Substitutions in a nanobody against a Rhizobium DUF982 protein

The target, a DUF982 domain-containing protein from an unclassified Rhizobium: MGEVVAVQMKAHWSMPVSITTPQRLIKVVRGPEEAHAALMHAWPDGVHRDRFLSAKRACIAALCGRQTPQYARTMFVYACQEARIPYREGNLPL

The starting nanobody: QVQLQESGGGLVQAGGSLRLSCAASGRTFSNYNMGWFRQAPGKEREFVAAVYAGDGATYYADSVKGRFTISRDNAKNTVFLQMNSLKPEDTAVYYCAGREVRPGKRVEDSPIYWGKGTQVTVSS

Backbone model:
């Protein structure tokens, strides 16, 4: 019988991060799972990807319970800045 | 930065329709979240409708859903508000607003640019 790794699927942020992808789509990112998916499937290619890698690791660590969801959120925002992805942290109309 | 000019306001009877236009000047209009707000005498400015940069998602205040439609034409740097089934309660100065979505930046850190407003008066 192999090891069972518990994955925390619903560690939602109290305040989501909305991003505009390189394909000009708006995605609402509600926590580390959705953030990891965005990093894997919607991120632009680039040379300076230190924050991208840190955000991926932070999201995985949060899903495994080794890191807080809030830390993963902070790292995700830094990855947005690095990748020149616009983001919104609130739900105001504009 | 952007300058905004509204037009299309006026006097209309209840149940009627008006179409407001907002012409934007400045570069990169397609990167702006655009919206309409309104202010009745003695009241605070309130949100009416928004159309976002990117996929063009739209949002409406509950009081106007089903009656008002926001749209944008990025080629003409123009945003529109089609107002149907107008009520006396819709009487207000209507303001066009824009907020730039910048690469790698938090949208909330961009200033909101406002038009000068256009009067809409709905008579009973």
């Amino acid at each position: 019988m192999g090891e069972v790794v518990a994955v925390q699927m619903k560690a939602h942020w109290s305040m989501p991060v909305s991003i505009t992808t390189p394909q000009r789509l708006i995605k609402v990112v509600r926590g580390p799972e959705e953030a990891h998916a965005a990093l894997m499937h919607a991120w632009p290619d680039g040379v300076h990807r230190d924050r991208f890698l840190s955000a991926k690791r932070a999201c995985i660590a949060a899903l495994c319970g080794r890191q807080t969801p809030q830390y993963a959120r902070t790292m995700f925002v830094y990855a947005c800045q690095e990748a020149r992805i616009p983001y919104r942290e609130g739900n105001l109309p504009l | 930065q952007v300058q905004l000019q509204e037009s299309g306001g006026g006097l209309v009877q209840a149940g009627g329709s008006l179409r407001l236009s907002c012409a934007a000047s400045g570069r990169t209009f397609s990167n702006y979240n655009m919206g309409w707000f309104r202010q009745a005498p003695g009241k605070e400015r309130e949100f009416v409708a928004a159309v976002y940069a990117g996929d063009g998602a739209t949002y409406y205040a509950d009081s106007v859903k089903g009656r008002f439609t926001i749209s944008r034409d990025n080629a003409k740097n123009t945003v529109f508000l089609q107002m149907n089934s107008l009520k006396p309660e819709d009487t207000a100065v209507y303001y066009c607003a824009g907020r730039e979505v910048r690469p790698g930046k938090r949208v909330e850190d961009s200033p909101i640019y406002w038009g000068k407003g256009t009067q809409v008066t709905v008579s009973s």

The site combined a target strand (Arg24 to Ile26) with the loop running from Arg84 to the chain's end at Leu94. The nanobody's CDR2 lay against the strand and reached target Arg88, Leu92 and Pro93. CDR3 followed the loop through backbone hydrogen bonds, while CDR1, CDR3 and framework residues surrounded target Leu94. Numbering is sequential along each chain, without an antibody scheme.

All the structures, and every gain, loss or tie below, were computed rather than measured. Each mutant was compared with the baseline, meaning the best design up to then.

1. With Gly104 to Leu and Arg106 to Ile, the predicted hold on the target was far looser than the baseline's. The mutant could not be placed reliably. In CDR3, Gly104 had made a backbone hydrogen bond to target Arg84, and Arg106 had rested on target Tyr87 and formed a salt bridge with Glu89. Isoleucine cannot supply that charge, and leucine may have strained a backbone shape that suited glycine.

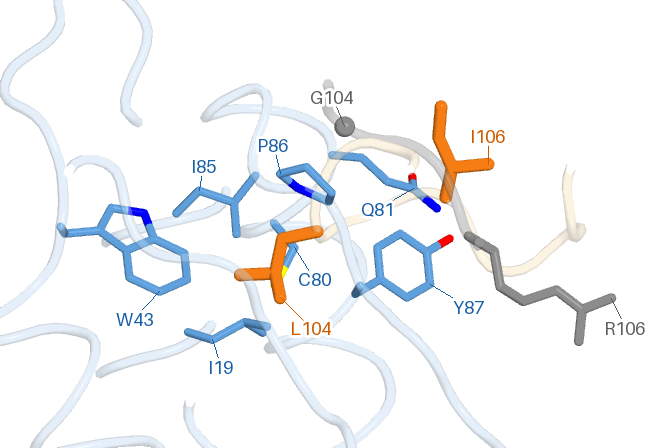
Gly104 to Leu and Arg106 to Ile overlaid on the earlier pose near target Ile85, Pro86 and Tyr87, with old side chains gray, new ones orange and target residues blue. The close-ups each come from a single predicted structure, whose polar contacts are dashed; the description keeps to bonds found in a majority of the models.

2. The mutant with Pro103 to Glu and Arg106 to Lys was a drop, predicted to bind far worse. Glu103 kept proline's contact with target Arg84 and added a salt bridge to it, while Lys106 preserved the contacts with target Tyr87 and Glu89. The contacts therefore did not explain the loss. Proline's rigidity or arginine's broad, flat tip may have mattered.

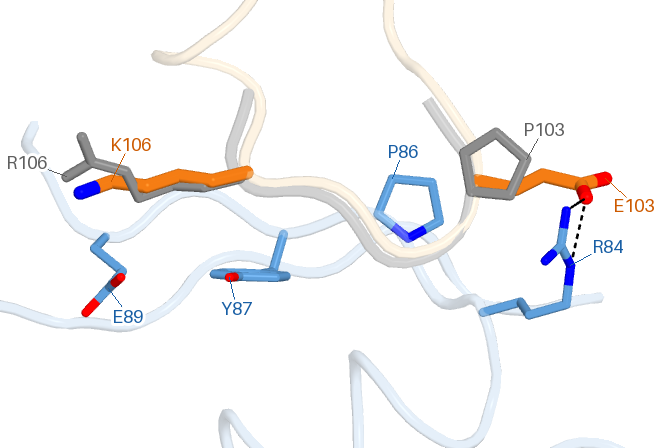
Pro103 to Glu and Arg106 to Lys, with target Arg84, Tyr87 and Glu89.

3. Carrying Lys105 to Phe and Ile112 to Trp, the modelled complex appeared less stable than the baseline. Phe105 retained the backbone hydrogen bond to target Tyr87, and Trp112 leaned on target Leu94, which isoleucine had only grazed. However, the nanobody's Tyr52 lost its hydrogen bond and packing with target Pro93, so the added bulk may have shifted the target's tail.

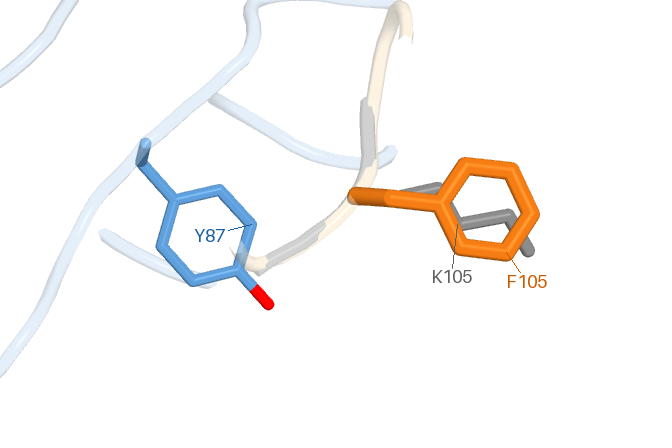
Lys105 to Phe beside target Tyr87.

4. The predicted affinity with Asn31 to Ile and Asn33 to Leu, both in CDR1, trailed the baseline's by a wide margin. Position 31 made no lasting contact either way, and Leu33 met target Leu94 as asparagine had. The nanobody gained packing from Ala50 and Tyr59 against the tail, but lost Tyr52's hydrogen bond to target Pro93 and Arg106's salt bridge to target Glu89. Extra hydrophobic contact apparently did not make up for the polar losses.

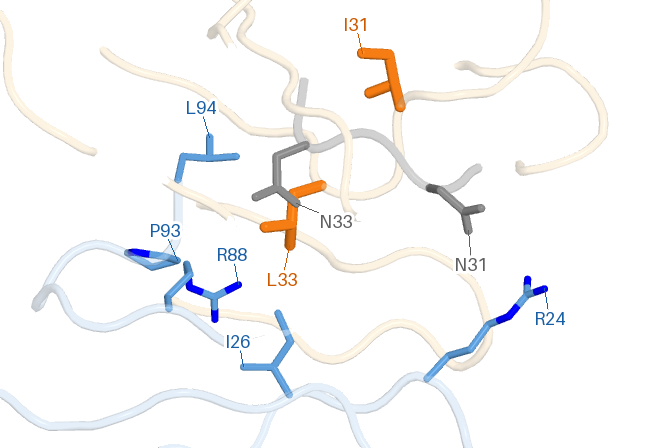
Asn31 to Ile and Asn33 to Leu, with target Arg24, Pro93 and Leu94.

5. When Ala50 to Ile and Arg102 to Ile were introduced into the baseline, predicted binding declined steeply. No dependable arrangement of the complex emerged. Ala50 in CDR2 had sat just at the edge of target Pro93 and Leu94, and Arg102 in CDR3 had brushed target Pro86. A branched side chain at 50 could have crowded the tail, though either substitution might have been responsible.

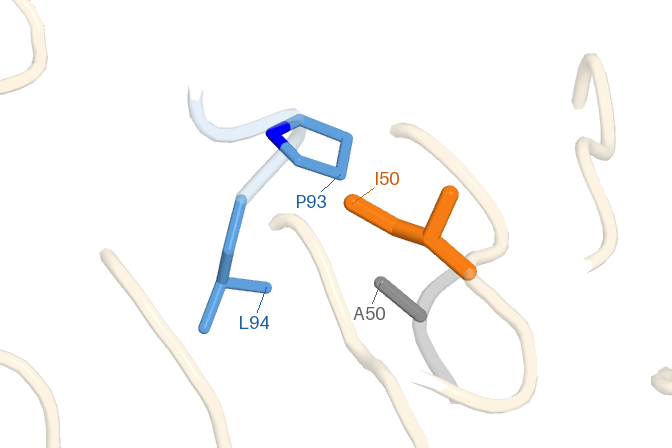
Ala50 to Ile near target Pro93 and Leu94.

6. Introducing Ala53 to Leu and Gly98 to Ile had essentially no effect on predicted binding. Position 53 traded a faint contact with target Ile26 for one with Arg24, and position 98 stayed marginal to target Leu94. The larger side chains seemed to fit without finding anything useful to hold, and the baseline was kept.

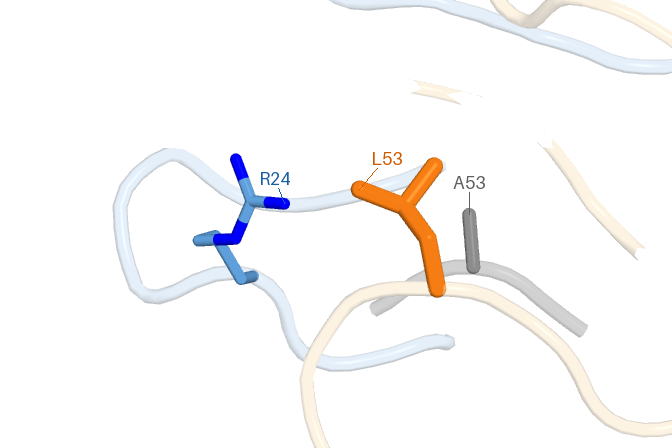
Ala53 to Leu beside target Arg24.

7. Judged against the baseline, Asp55 to Gln with Arg102 to Pro gave a looser predicted hold. Asp55 in CDR2 had paired backbone to backbone with target Arg24 and lain against Leu25 and Ile26. Gln55 instead bonded to the backbone of target Gln23 and touched Arg24 and Leu25. Pro102 remained peripheral to target Pro86, so the lost strand pairing was a plausible, unproven cause.

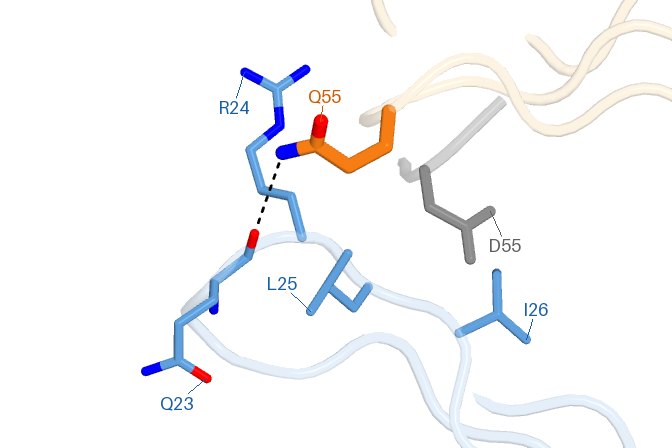
Asp55 to Gln along target Gln23 to Ile26.

8. Met34 to Phe with Ala97 to Leu made a mutant to discard, with far worse expected binding. Its position on the target was left uncertain. Both original residues had been only marginally in contact with target Leu94. These positions usually face a nanobody's core, so enlarging them may have distorted the support beneath CDR1 and CDR3.

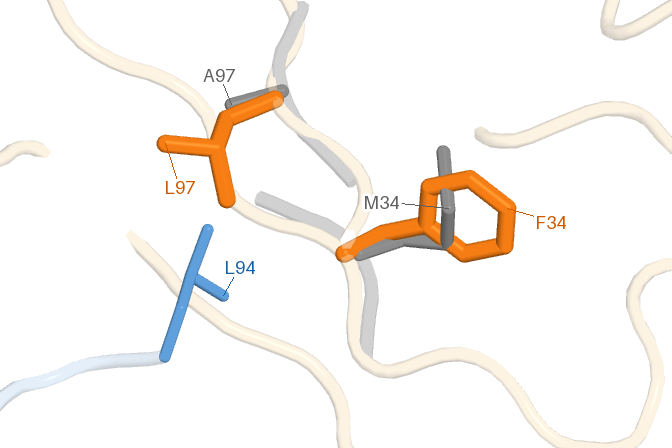
Met34 to Phe and Ala97 to Leu overlaid on the earlier pose near target Leu94.

9. With Ala53 to Tyr and Arg106 to Trp, the computed complex looked far less stable. It settled into no trustworthy pose. Ala53 had only skimmed target Ile26, whereas Arg106 had engaged target Tyr87 and Glu89. Tryptophan offers a flat face for a tyrosine but no charge for a glutamate. Tyr53 could also have been too large, despite leucine's earlier fit.

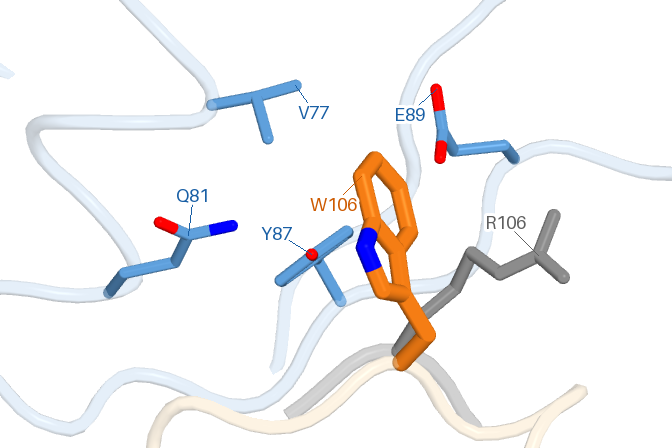
Arg106 to Trp overlaid on the earlier pose near target Gln81, Tyr87 and Glu89.

10. The expected affinity with Pro103 to Val and Glu108 to Val fell far short of the baseline's. The binding geometry was unresolved. Pro103 had rested against target Arg84, while Glu108 had lain along target Arg88 and hydrogen-bonded to the backbone of Glu89 and Gly90. Valine's side chain cannot make such bonds, and losing proline may also have loosened CDR3.

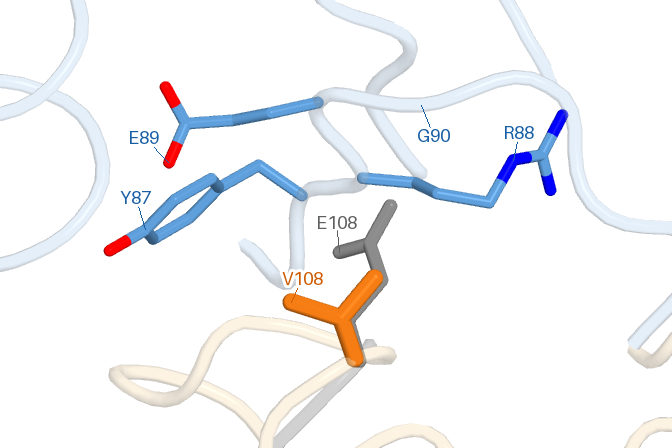
Glu108 to Val overlaid on the earlier pose near target Arg88, Glu89 and Gly90.

11. When Ser30 to Phe and Tyr52 to Pro went into the baseline, predicted binding improved. Previously without a stable contact, position 30 now lay against target Arg24 and hydrogen-bonded to it through its own backbone. Tyr52 had touched target Ile26, Arg88 and Pro93 and bonded to the backbone of Leu92 and Pro93. Pro52 kept none of this, but the nanobody's Tyr59 now met target Pro93. Proline may have stiffened CDR2 or freed space. Both substitutions entered the new baseline.

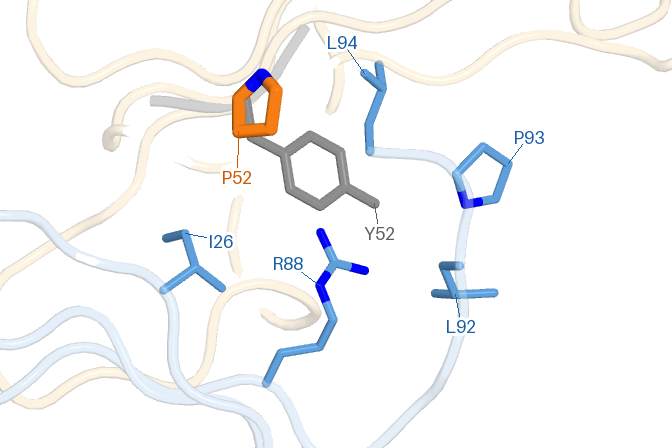
Tyr52 to Pro, with target Ile26, Arg88, Leu92 and Pro93.

12. In this binder, Phe30 to Ile with Gly54 to Thr impaired predicted binding. Ile30 lost the hydrogen bond to target Arg24 and scarcely reached it. Thr54 pressed against target Thr20 and Arg24, where glycine had only skirted the strand. The nanobody's Pro52 gained target Ile26 and Glu108 formed a salt bridge with target Arg88, but Tyr59 left target Pro93. The losses apparently outweighed the gains, or the CDR2 turn preferred glycine.

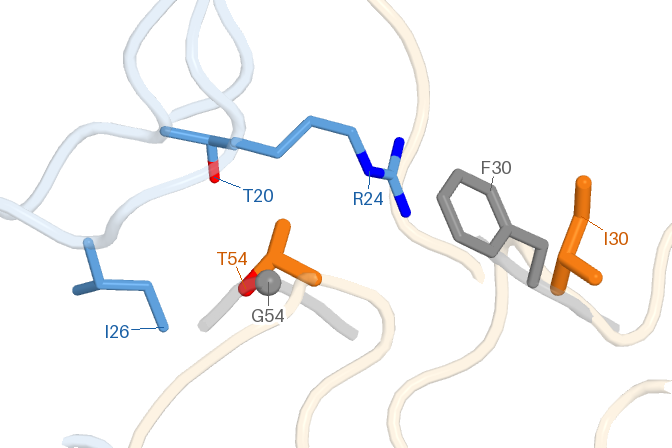
Phe30 to Ile and Gly54 to Thr, with target Thr20, Arg24 and Ile26.

13. With Ala97 to Gly and Arg102 to Lys, the modelled grip was much looser than the baseline's. No reliable complex was obtained. The original residues had made only glancing contact with target Leu94 and Pro86 respectively, which explained little. Proline at 102 had still allowed a defined pose, so one suspect was added flexibility from glycine at the base of CDR3.

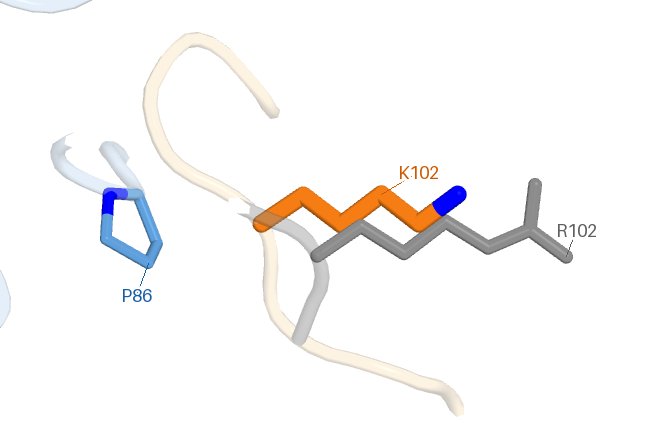
Arg102 to Lys overlaid on the earlier pose near target Pro86.

14. The mutant with Phe30 to Ser and Val107 to Thr was a keeper, predicted to bind better. The restored Ser30 retained the backbone hydrogen bond to target Arg24, so that bond needed no aromatic ring. Thr107 gave up valine's packing against target Arg88 but kept the backbone pairing with Tyr87, and its hydroxyl added a bond to that residue's backbone. The nanobody's Pro52 and Asp55 also gained packing and backbone pairing, respectively, with target Ile26. This became the baseline, though neither substitution was tested alone.

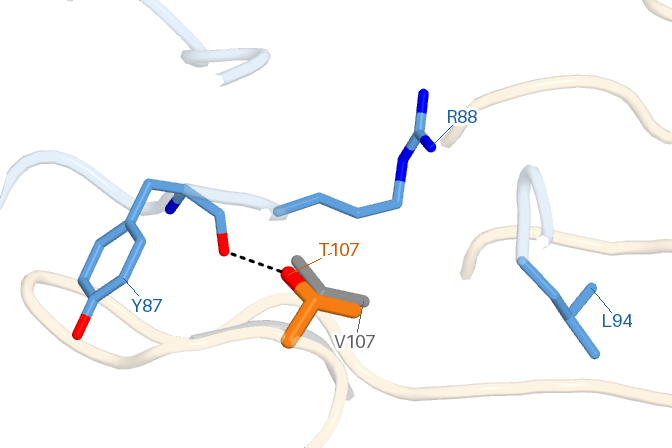
Val107 to Thr beside target Tyr87 and Arg88.

15. Carrying Gly56 to Asn and Arg99 to Lys, the complex appeared far less stable in the prediction. Position 56 moved its slight contact from target Ile26 to Leu25, and Lys99 still met target Leu94. However, framework Phe37 and Phe47 lost target Leu92, and the nanobody's Asp55 lost its backbone bond to target Ile26. Modest substitutions thus seemed to unsettle both strand and tail.

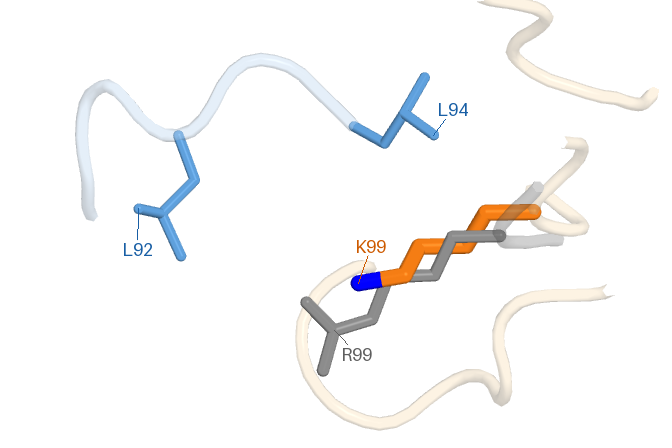
Arg99 to Lys near target Leu92 and Leu94.

16. The computed affinity with Ser30 to Asp and Asn33 to Phe lagged far behind the baseline's. The mutant could not be positioned with any certainty. Ser30 had bonded to target Arg24, and Asn33 had flanked target Leu94. Aspartate might have suited the arginine, but any benefit was hidden. Together with the Leu33 mutant, this suggested that position 33 disfavored bulkier hydrophobic residues.

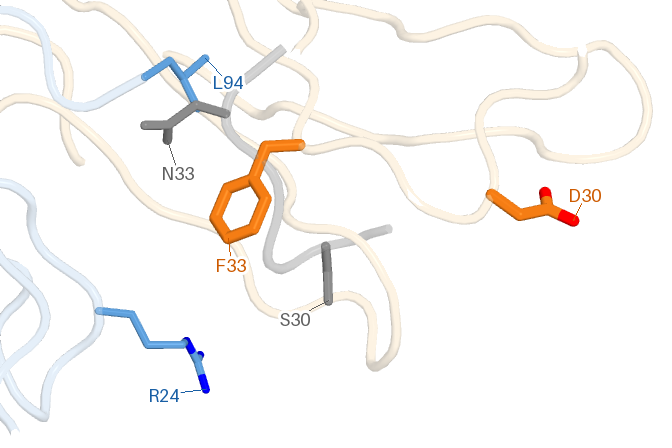
Ser30 to Asp and Asn33 to Phe, with target Arg24 and Leu94.

17. Once Arg106 to Ile and Thr107 to Pro were introduced, expected binding fell sharply. No credible pose remained. Isoleucine removed the charge that had paired with target Glu89. Proline lacks both a backbone NH and a hydroxyl, so it probably could not reproduce threonine's hydrogen bonds to target Tyr87.

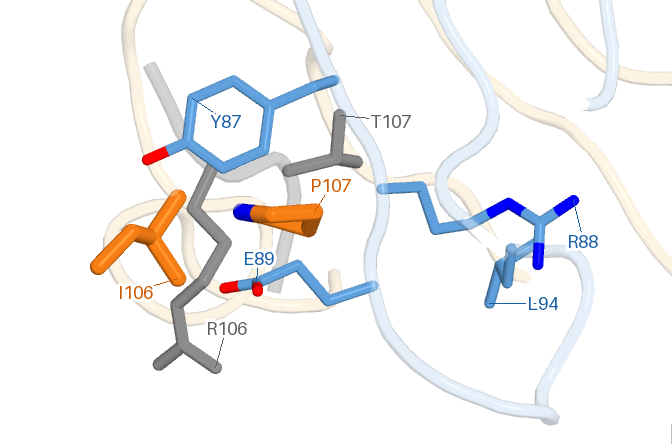
Arg106 to Ile and Thr107 to Pro overlaid on the earlier pose near target Tyr87, Arg88 and Glu89.

The best design came from mutant 14. It differed from the start only by Tyr52 to Pro and Val107 to Thr, and was predicted to bind far better, with a confidently modelled interface.

Its sequence: QVQLQESGGGLVQAGGSLRLSCAASGRTFSNYNMGWFRQAPGKEREFVAAVPAGDGATYYADSVKGRFTISRDNAKNTVFLQMNSLKPEDTAVYYCAGREVRPGKRTEDSPIYWGKGTQVTVSS

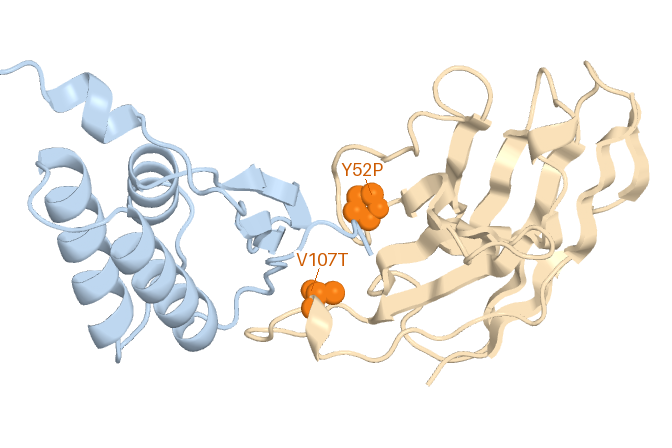
The final complex, with the target pale blue, the nanobody pale orange and side chains that differ from the start as orange spheres.

The predictions favored a binder that followed the target's exposed backbone. In CDR3, Gly104, Lys105, Thr107 and Glu108 hydrogen-bonded to the backbone of target Arg84, Tyr87, Glu89 and Gly90. That stretch appeared to suit proline at 103, glycine at 104, arginine at 106 for target Tyr87 and Glu89, a small hydroxyl-bearing side chain at 107 and glutamate at 108.

At the strand, they favored compact residues: Pro52 against target Ile26, Asp55 pairing with target Arg24 and Ile26, and Ser30, Asn31 and Ala53 bonding to target Arg24. The target's hydrophobic Leu92, Pro93 and Leu94 were best held by aromatic Phe37, Phe47 and Tyr59, alongside Asn33, Ala50, Arg99 and Ile112.

Substitutions always came in pairs, so single-position preferences remained inferences. On that basis, the predictions argued against replacing Arg106, even with lysine, resizing Ala97, putting proline into the backbone pairing at 107, or adding hydrophobic bulk at 33, 50 or 112 around the target's tail.